# Fitting a nanobody to uracil-DNA glycosylase

How does a binder cover a surface where greasy side chains lie among polar and charged ones? Burying hydrocarbon is favorable, but stripping water from a polar group carries a cost unless it finds a new partner. This largely helical site on a Pseudomonadota uracil-DNA glycosylase poses that problem to a nanobody.

Target sequence: MNINNIHPSWKSFFDSQIELAYFDSLVSKIDNARSSTTVYPPEDMVFSAFKLTPLTEIKVVILGQDPYYNEGQAHGLAFSVQHGVALPPSLKNIFTELKNSVDNFQIPSHGCLESWAKQGVMLLNDVLTVEQGKPNSHKNWGWEIFTTNAISQINFSCQNVVFLLWGGNAKTKSKLIDKSKHLILESPHPSPLSAYRGFFGCNHFTKANNYLISHGMSPILWELK

Starting nanobody: QVQLVESGGGLVQAGGSLRLSCAASRRTFNIYAVAWFRQAPGKEREFVAKIIPLSGITTYGDSVKGRFTISRDKGKNTVYLQMDSLKPEDTAVYYCAASANLLAGGDPDEYDYWGQGTQVTVSS

Computed backbone of the complex, before any changes:
């Protein structure tokens, strides 16, 4: 597993994790899985969120669950799919909420969210690998500890970050976040099963930008080209 | 290679107070969640309180809420358990434990490192 393909601002955090017993166990399980099954995303894309979003530049955190499990979809950013790939249902609903709440947002022809990541949107899945065709197949291998510790690092090192916590699992992460330092926005998950229960109309993208502006930061340009 | 050293146990009358200390390295407090557990004779280990020392965020077991306070002295690399309004039912060996999982709950199996324990005895 390639831990060197990350932005330098994350180096100290990664160094602290690779020394821990849970991480040794996690790496062993993933290496074994790749030798016997197909694992997504590809090894060089597992840490794309940490490559594209410097720790020192985080403005917004969006938490996902685990990677998409079909070939060509996952590239290491929560909710994002590579160019030329059909939009998954939750991402369609995210774009619908953006269309309805962000002026001049046009539904894009692709679902690659790298431009958000490069602007300081940390698109972090709770679990960073998955077996082909088997959602949640790498759950409880240790990724949740790694990503929990990453969220704790963001809480400690950053100021005035907006955390978008969609759905019950994401909402449990609020226990890691100092509400006096950061903004937490909660809603149901954008999945078709829950989006109409309050994700639609949540205005999280507008609320995030209002918060950033009020603290002297540039807003996120949510439009994709 | 995490080492946790408890101190401050002893004999105290019901209604009294006691403060337990858990000393560890600065590195431990920057990376791990730290919790107190207790074990009365013939019983399972029971979760008492947890702190994430880096952030100061705390969690309490139902039986001790409002009576016990967990805190950290950043300058001394020490976690404290302040125990007030003590009852005979609080009599136990108190253990300091650490977990790399900052969301670890009340299950002892989630904690990777344990101190030797310190006895607390509350007389009626």
């Amino acid at each position: 597993m390639n831990i060197n393909n990350i932005h330098p601002s994350w180096k100290s955090f990664f160094d602290s994790q690779i020394e821990l017993a849970y991480f040794d166990s996690l790496v062993s399980k993933i290496d074994n899985a790749r030798s016997s099954t197909t694992v997504y995303p590809p090894e060089d894309m597992v840490f794309s969120a940490f490559k594209l979003t410097p720790l020192t530049e985080i403005k917004v955190v969006i938490l996902g669950q685990d990677p998409y499990y079909n070939e060509g979809q996952a590239h290491g950013l929560a909710f994002s799919v590579q160019h030329g790939v059909a939009l998954p249902p939750s991402l369609k609903n995210i774009f619908t909420e953006l269309k309805n709440s962000v002026d001049n947002f046009q539904i894009p022809s692709h679902g690659c969210l790298e431009s958000w990541a490069k602007q300081g949107v940390m698109l972090l899945n709770d679990v960073l690998t998955v077996e082909q065709g088997k959602p949640n197949s790498h759950k409880n291998w240790g990724w949740e500890i790694f990503t929990t510790n990453a969220i704790s690092q963001i809480n400690f090192s950053c100021q005035n970050v907006v955390f978008l916590l969609w759905g019950g699992n994401a909402k449990t992460k609020s226990k890691l976040i100092d509400k006096s330092k950061h903004l937490i926005l909660e809603s149901p998950h954008p999945s078709p099963l829950s989006a109409y229960r309050g994700f639609f109309g949540c205005n999280h993208f507008t609320k995030a930008n209002n918060y950033l502006i009020s603290h002297g930061m540039s807003p996120i340009l949510w439009e994709l080209k | 290679q995490v080492q946790l050293v408890e101190s401050g146990g002893g004999l105290v009358q019901a209604g009294g107070s006691l403060r337990l200390s858990c000393a560890a390295s600065r590195r431990t407090f920057n990376i791990y969640a730290v919790a107190w557990f207790r074990q009365a004779p013939g019983k399972e280990r029971e979760f008492v309180a947890k702190i994430i020392p880096l952030s100061g965020i705390t969690t309490y077991g139902d039986s001790v809420k409002g009576r016990f306070t967990i805190s950290r002295d950043k300058g001394k690399n020490t976690v404290y358990l302040q125990m007030d309004s003590l009852k005979p039912e609080d009599t136990a060996v108190y253990y300091c434990a650490a977990s790399a999982n900052l969301l670890a709950g009340g299950d002892p199996d989630e904690y990777d490192y344990w101190g030797q324990g310190t006895q607390v005895t509350v007389s009626s």

All structures and mutation effects here come from computational prediction, and none is measured. Numbering runs sequentially along each chain, without an antibody scheme. Every mutation is in the nanobody's binding loops, CDR1 to CDR3, and each mutant is made from and compared with the template, the best design so far.

## Arg27 to Ser, Leu54 to Val, Leu102 to Gln

Do these mutations, one in each loop, lower predicted binding? Yes, it drops sharply. In the template, Arg27 forms a salt bridge with target Glu19, while Leu54 and Leu102 rest against target Phe156 and Asn149. The mutant has no reliable pose, and no single mutation can be blamed.

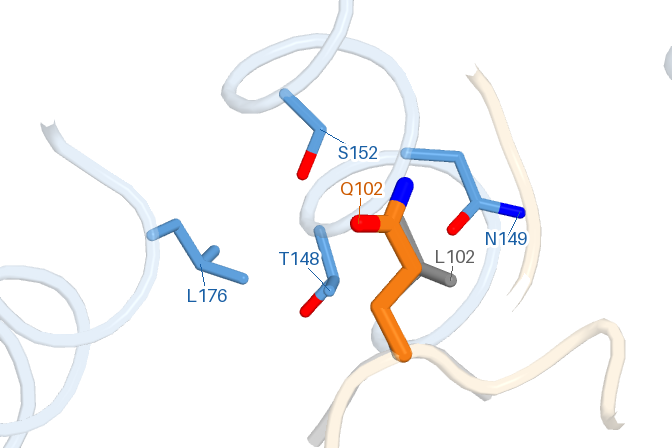
Leu102 to Gln, with the old side chain gray, the new one orange, and target Thr148, Asn149, Ser152 and Leu176 blue. Throughout, dashed lines are the polar contacts of just the one model drawn; the description keeps to bonds found in a majority of the models.

## Arg27 to Trp

How does this CDR1 mutation affect modelled binding? It impairs it, and the pose becomes uncertain. Tryptophan is large but uncharged, so the likely cost is the salt bridge to target Glu19.

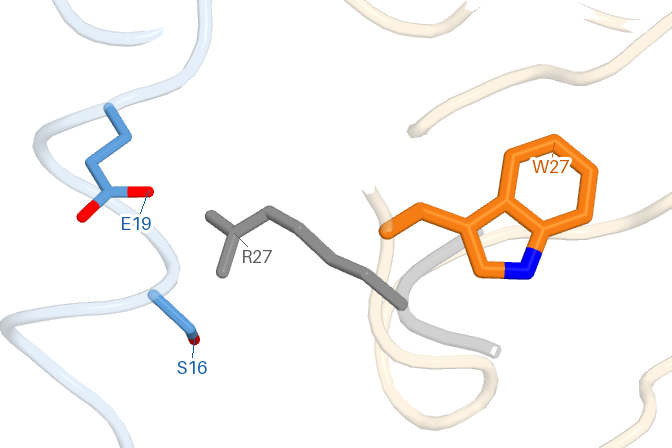
Arg27 to Trp beside target Ser16 and Glu19.

## Ile31 to Val

Is binding predicted to improve with valine at this CDR1 position? Yes, it goes up. Valine keeps isoleucine's contact with target Leu20 despite having one carbon fewer. Over in CDR3, Leu102 gains contact with target Thr148, and Leu103 with target Lys175, so the smaller side chain may let the nanobody settle more snugly. This mutant becomes the template.

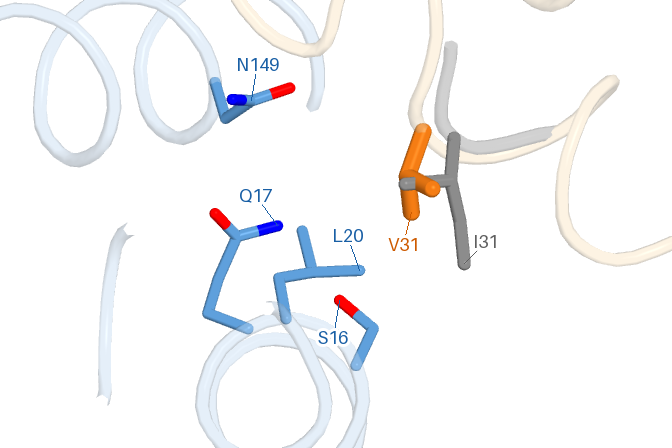
Ile31 to Val near target Ser16, Gln17, Leu20 and Asn149.

## Asn30 to Asp

Does a negative charge here in CDR1 reduce computed binding? No, it holds about steady. Neither side chain makes lasting contact with the target, which probably explains the indifference. The template keeps Asn30.

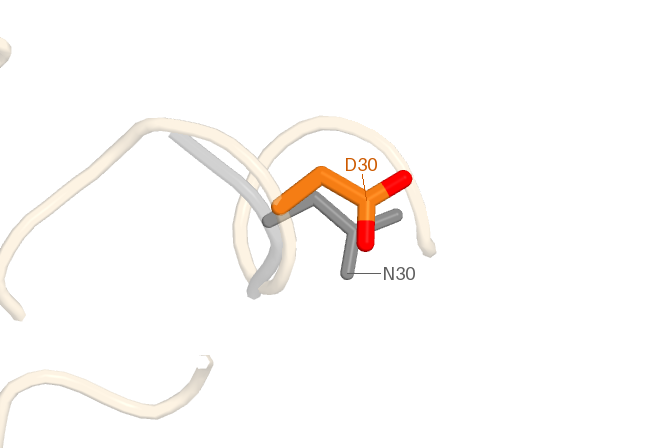
Asn30 to Asp, with no target residue near enough to draw.

## Leu102 to Gln

What does this CDR3 mutation alone do to predicted binding? It improves it. Leucine lies against target Thr148, Asn149 and Leu176. Glutamine retains only Asn149 of these, but adds a backbone hydrogen bond with it and a hydrogen bond to target Ser152. The polar pairing apparently repays the lost packing, and Gln102 enters the template.

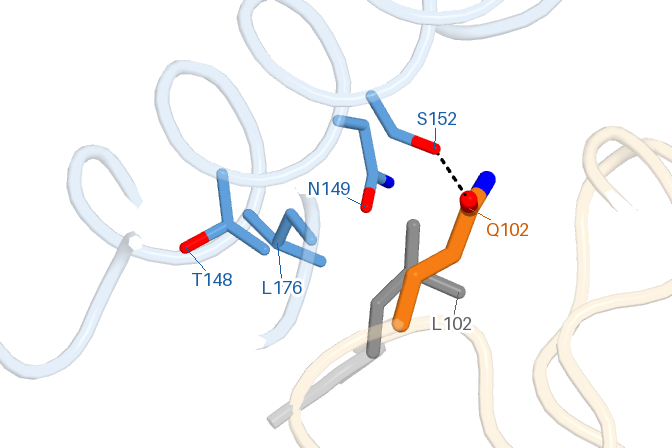
Leu102 to Gln among target Thr148, Asn149, Ser152 and Leu176.

## Pro53 to Gly, Asn101 to Trp, Gln102 to Leu

Is this mutant, altered in CDR2 and CDR3, expected to bind better? Yes, predicted binding rises. Asn101 touches only target Ile145, whereas tryptophan's broad ring spreads across Glu144, Ile145 and Thr148. Leu102 gives up glutamine's hydrogen bonds and recovers target Thr148 and Leu176. Position 53 makes no stable contact as either proline or glycine.

The wider packing plausibly helps, but the gain belongs to the three mutations together. All pass into the template.

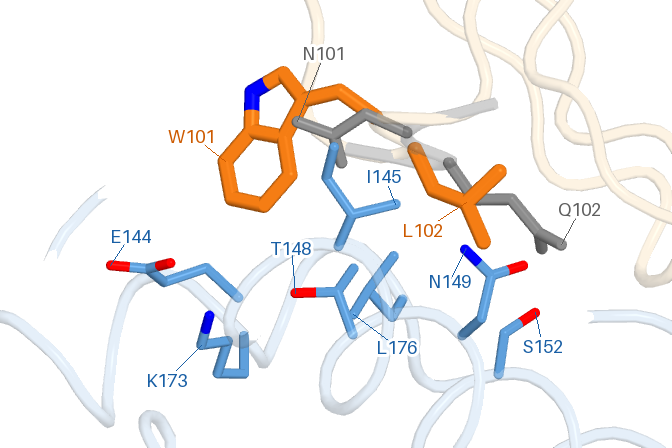
Asn101 to Trp and Gln102 to Leu, facing target Glu144, Ile145, Thr148, Asn149 and Leu176.

## Val31 to Ile, Tyr32 to Asp, Ile52 to Gln

Does modelled binding fall with these CDR1 and CDR2 mutations? Yes, steeply, and no dependable pose emerges. In the template, Val31 sits against target Leu20, Tyr32 grazes that same leucine, and Ile52 brushes target Ser152, Lys175 and Leu176. Reversing the helpful valine mutation and placing polar groups near leucines could both hurt, but their effects cannot be separated.

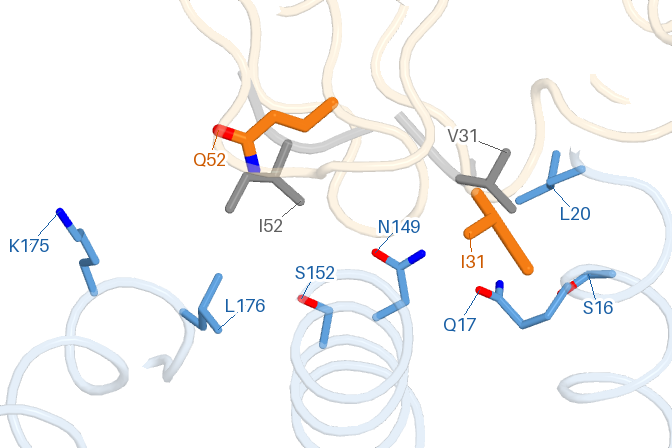
Val31 to Ile and Ile52 to Gln, with target Leu20, Ser152, Lys175 and Leu176.

## Trp101 to Leu

How does predicted binding respond to leucine at this CDR3 position? It is severely impaired, leaving the pose unresolved. Leucine is hydrophobic too, but probably too small to replace a ring that spans target Glu144, Ile145 and Thr148.

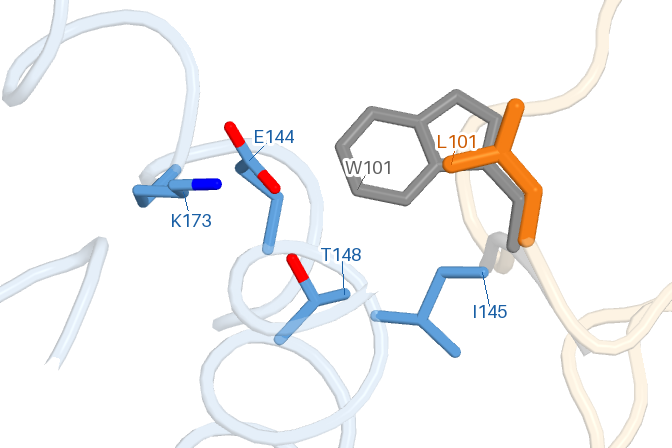
Trp101 to Leu beside target Glu144, Ile145, Thr148 and Lys173.

## Leu103 to Val

Does shortening this CDR3 side chain raise computed binding? No, it falls heavily, and the nanobody cannot be placed with confidence. Leu103 nestles against target Thr148, Lys175 and Leu176. Valine is shorter and branches nearer the backbone, so it may not fill the same space.

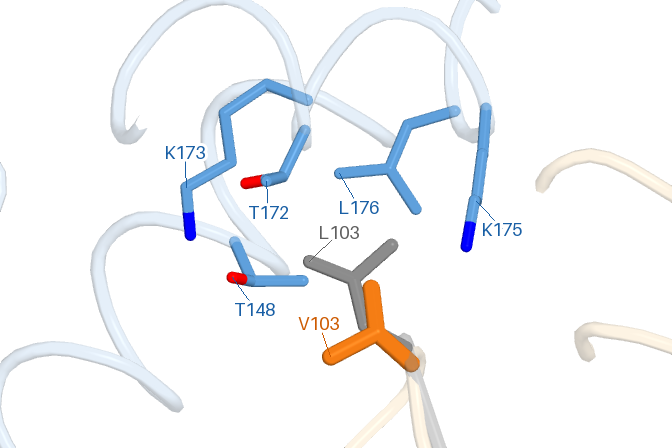
Leu103 to Val among target Thr148, Lys175 and Leu176.

## Leu103 to Met

Does methionine in the same spot weaken predicted binding? Yes, greatly. Of leucine's partners on the target, it keeps Leu176 and loses Thr148 and Lys175, and neighboring Leu102 also loses Thr148. Methionine has ample reach but no branch. Taken with valine, this suggests that the site selects for leucine's particular shape.

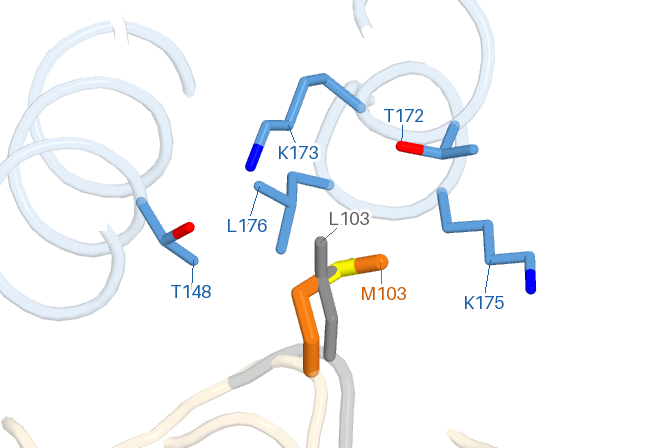
Leu103 to Met among target Thr148, Lys175 and Leu176.

## Ile57 to Glu

What happens to modelled binding with an acid at this CDR2 position? It suffers badly, with no trustworthy pose. Ile57 leans on target Leu176, and a carboxylate probably pays dearly for shedding water against that hydrocarbon. Target Lys175 is nearby but does not appear to offer a rescue.

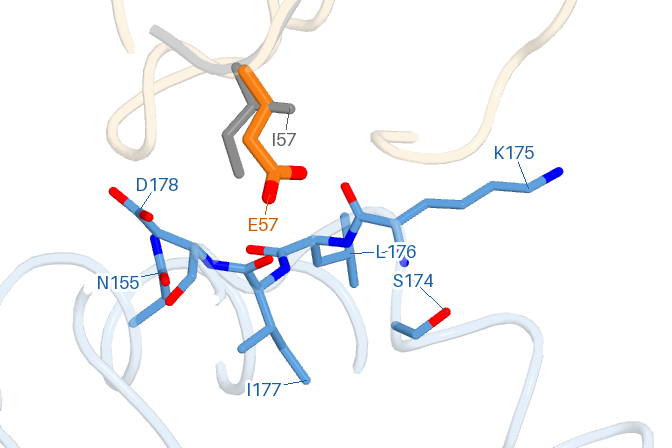
Ile57 to Glu, overlaid on the template's pose near target Lys175, Leu176 and Asp178.

## Leu54 to Ile

Does moving a branch on this CDR2 side chain strengthen predicted binding? No, it weakens. Both isomers lie against target Gln153 and Phe156, so the contacts do not explain the loss. A subtler difference in fit may be responsible.

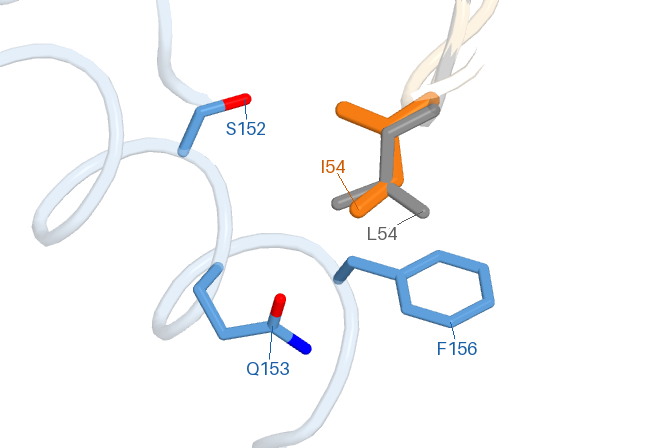
Leu54 to Ile beside target Ser152, Gln153 and Phe156.

## Arg27 to Lys, Ala100 to Lys, Leu102 to Phe

Is binding expected to decline with these CDR1 and CDR3 mutations? Yes, drastically, and the pose is in doubt. Lys27 preserves the charge that pairs with target Glu19, though with less reach. Ala100, whose backbone hydrogen bonds to target Asn149, gains a long charged side chain. Phe102 brings a rigid ring to leucine's place against target Thr148, Asn149 and Leu176. Crowding is plausible, but any of the three could contribute.

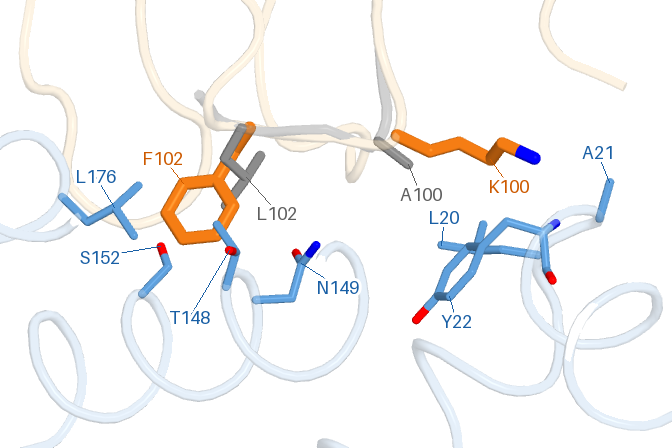
Ala100 to Lys and Leu102 to Phe, overlaid on the template's pose near target Leu20, Tyr22, Thr148, Asn149 and Leu176.

## Trp101 to Met

How does a flexible chain at this CDR3 position change computed binding? It lowers it steeply, and no convincing pose remains. Like leucine, methionine lacks the wide, flat face that tryptophan lays over target Glu144, Ile145 and Thr148. Being hydrophobic seems insufficient here.

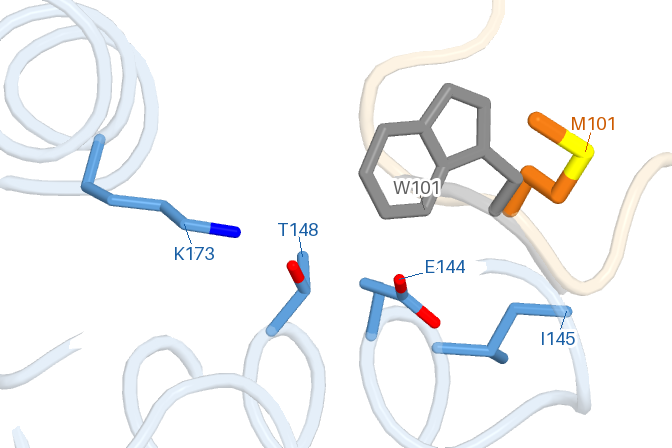
Trp101 to Met beside target Glu144, Ile145, Thr148 and Lys173.

## Leu54 to Asn, Leu102 to Thr, Leu103 to Glu

Do these polar residues in CDR2 and CDR3 improve predicted binding? No, it is far weaker, with no credible pose. The template's leucines cover target Gln153 and Phe156 and the patch around Thr148 and Leu176. Losing so much nonpolar surface probably undermines the interface, although each mutation's share is unknown.

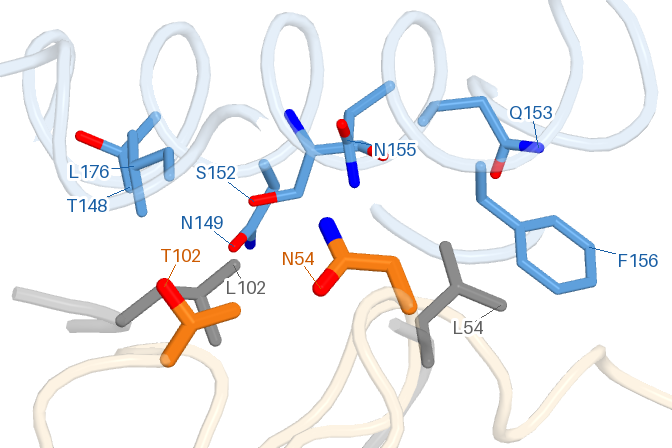
Leu54 to Asn and Leu102 to Thr, with target Thr148, Asn149, Gln153, Phe156 and Leu176.

## What this target wants from a binder

The best design overall carries Ile31 to Val, Pro53 to Gly and Asn101 to Trp, with leucine restored at 102. It has a confidently modelled interface and is predicted to bind far better than the starting nanobody.

Final nanobody: QVQLVESGGGLVQAGGSLRLSCAASRRTFNVYAVAWFRQAPGKEREFVAKIIGLSGITTYGDSVKGRFTISRDKGKNTVYLQMDSLKPEDTAVYYCAASAWLLAGGDPDEYDYWGQGTQVTVSS

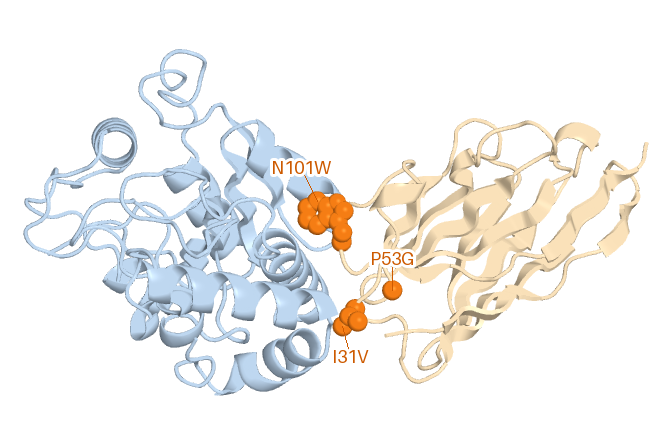
The final complex, with the target pale blue, the nanobody pale orange and side chains that differ from the start as orange spheres.

The predictions favor a closely fitted, hydrophobic CDR3, with broad Trp101 over target Glu144, Ile145 and Thr148, and Leu103 against target Thr148, Lys175 and Leu176. Position 102 admits either packing or hydrogen bonding: glutamine beats leucine before positions 53 and 101 change, while the best design uses leucine. The backbone of Ala100 adds a hydrogen bond to target Asn149.

Around this core, they favor positively charged Arg27 opposite target Glu19, compact Val31 on target Leu20, Leu54 on target Gln153 and Phe156, and nonpolar Ile57 on target Leu176. They argue against removing the charge at 27, putting an acid at 57, or replacing the ring at 101 with an aliphatic chain. Even conservative hydrophobic swaps at 54 and 103 lower predicted binding, so shape appears to matter there alongside chemistry.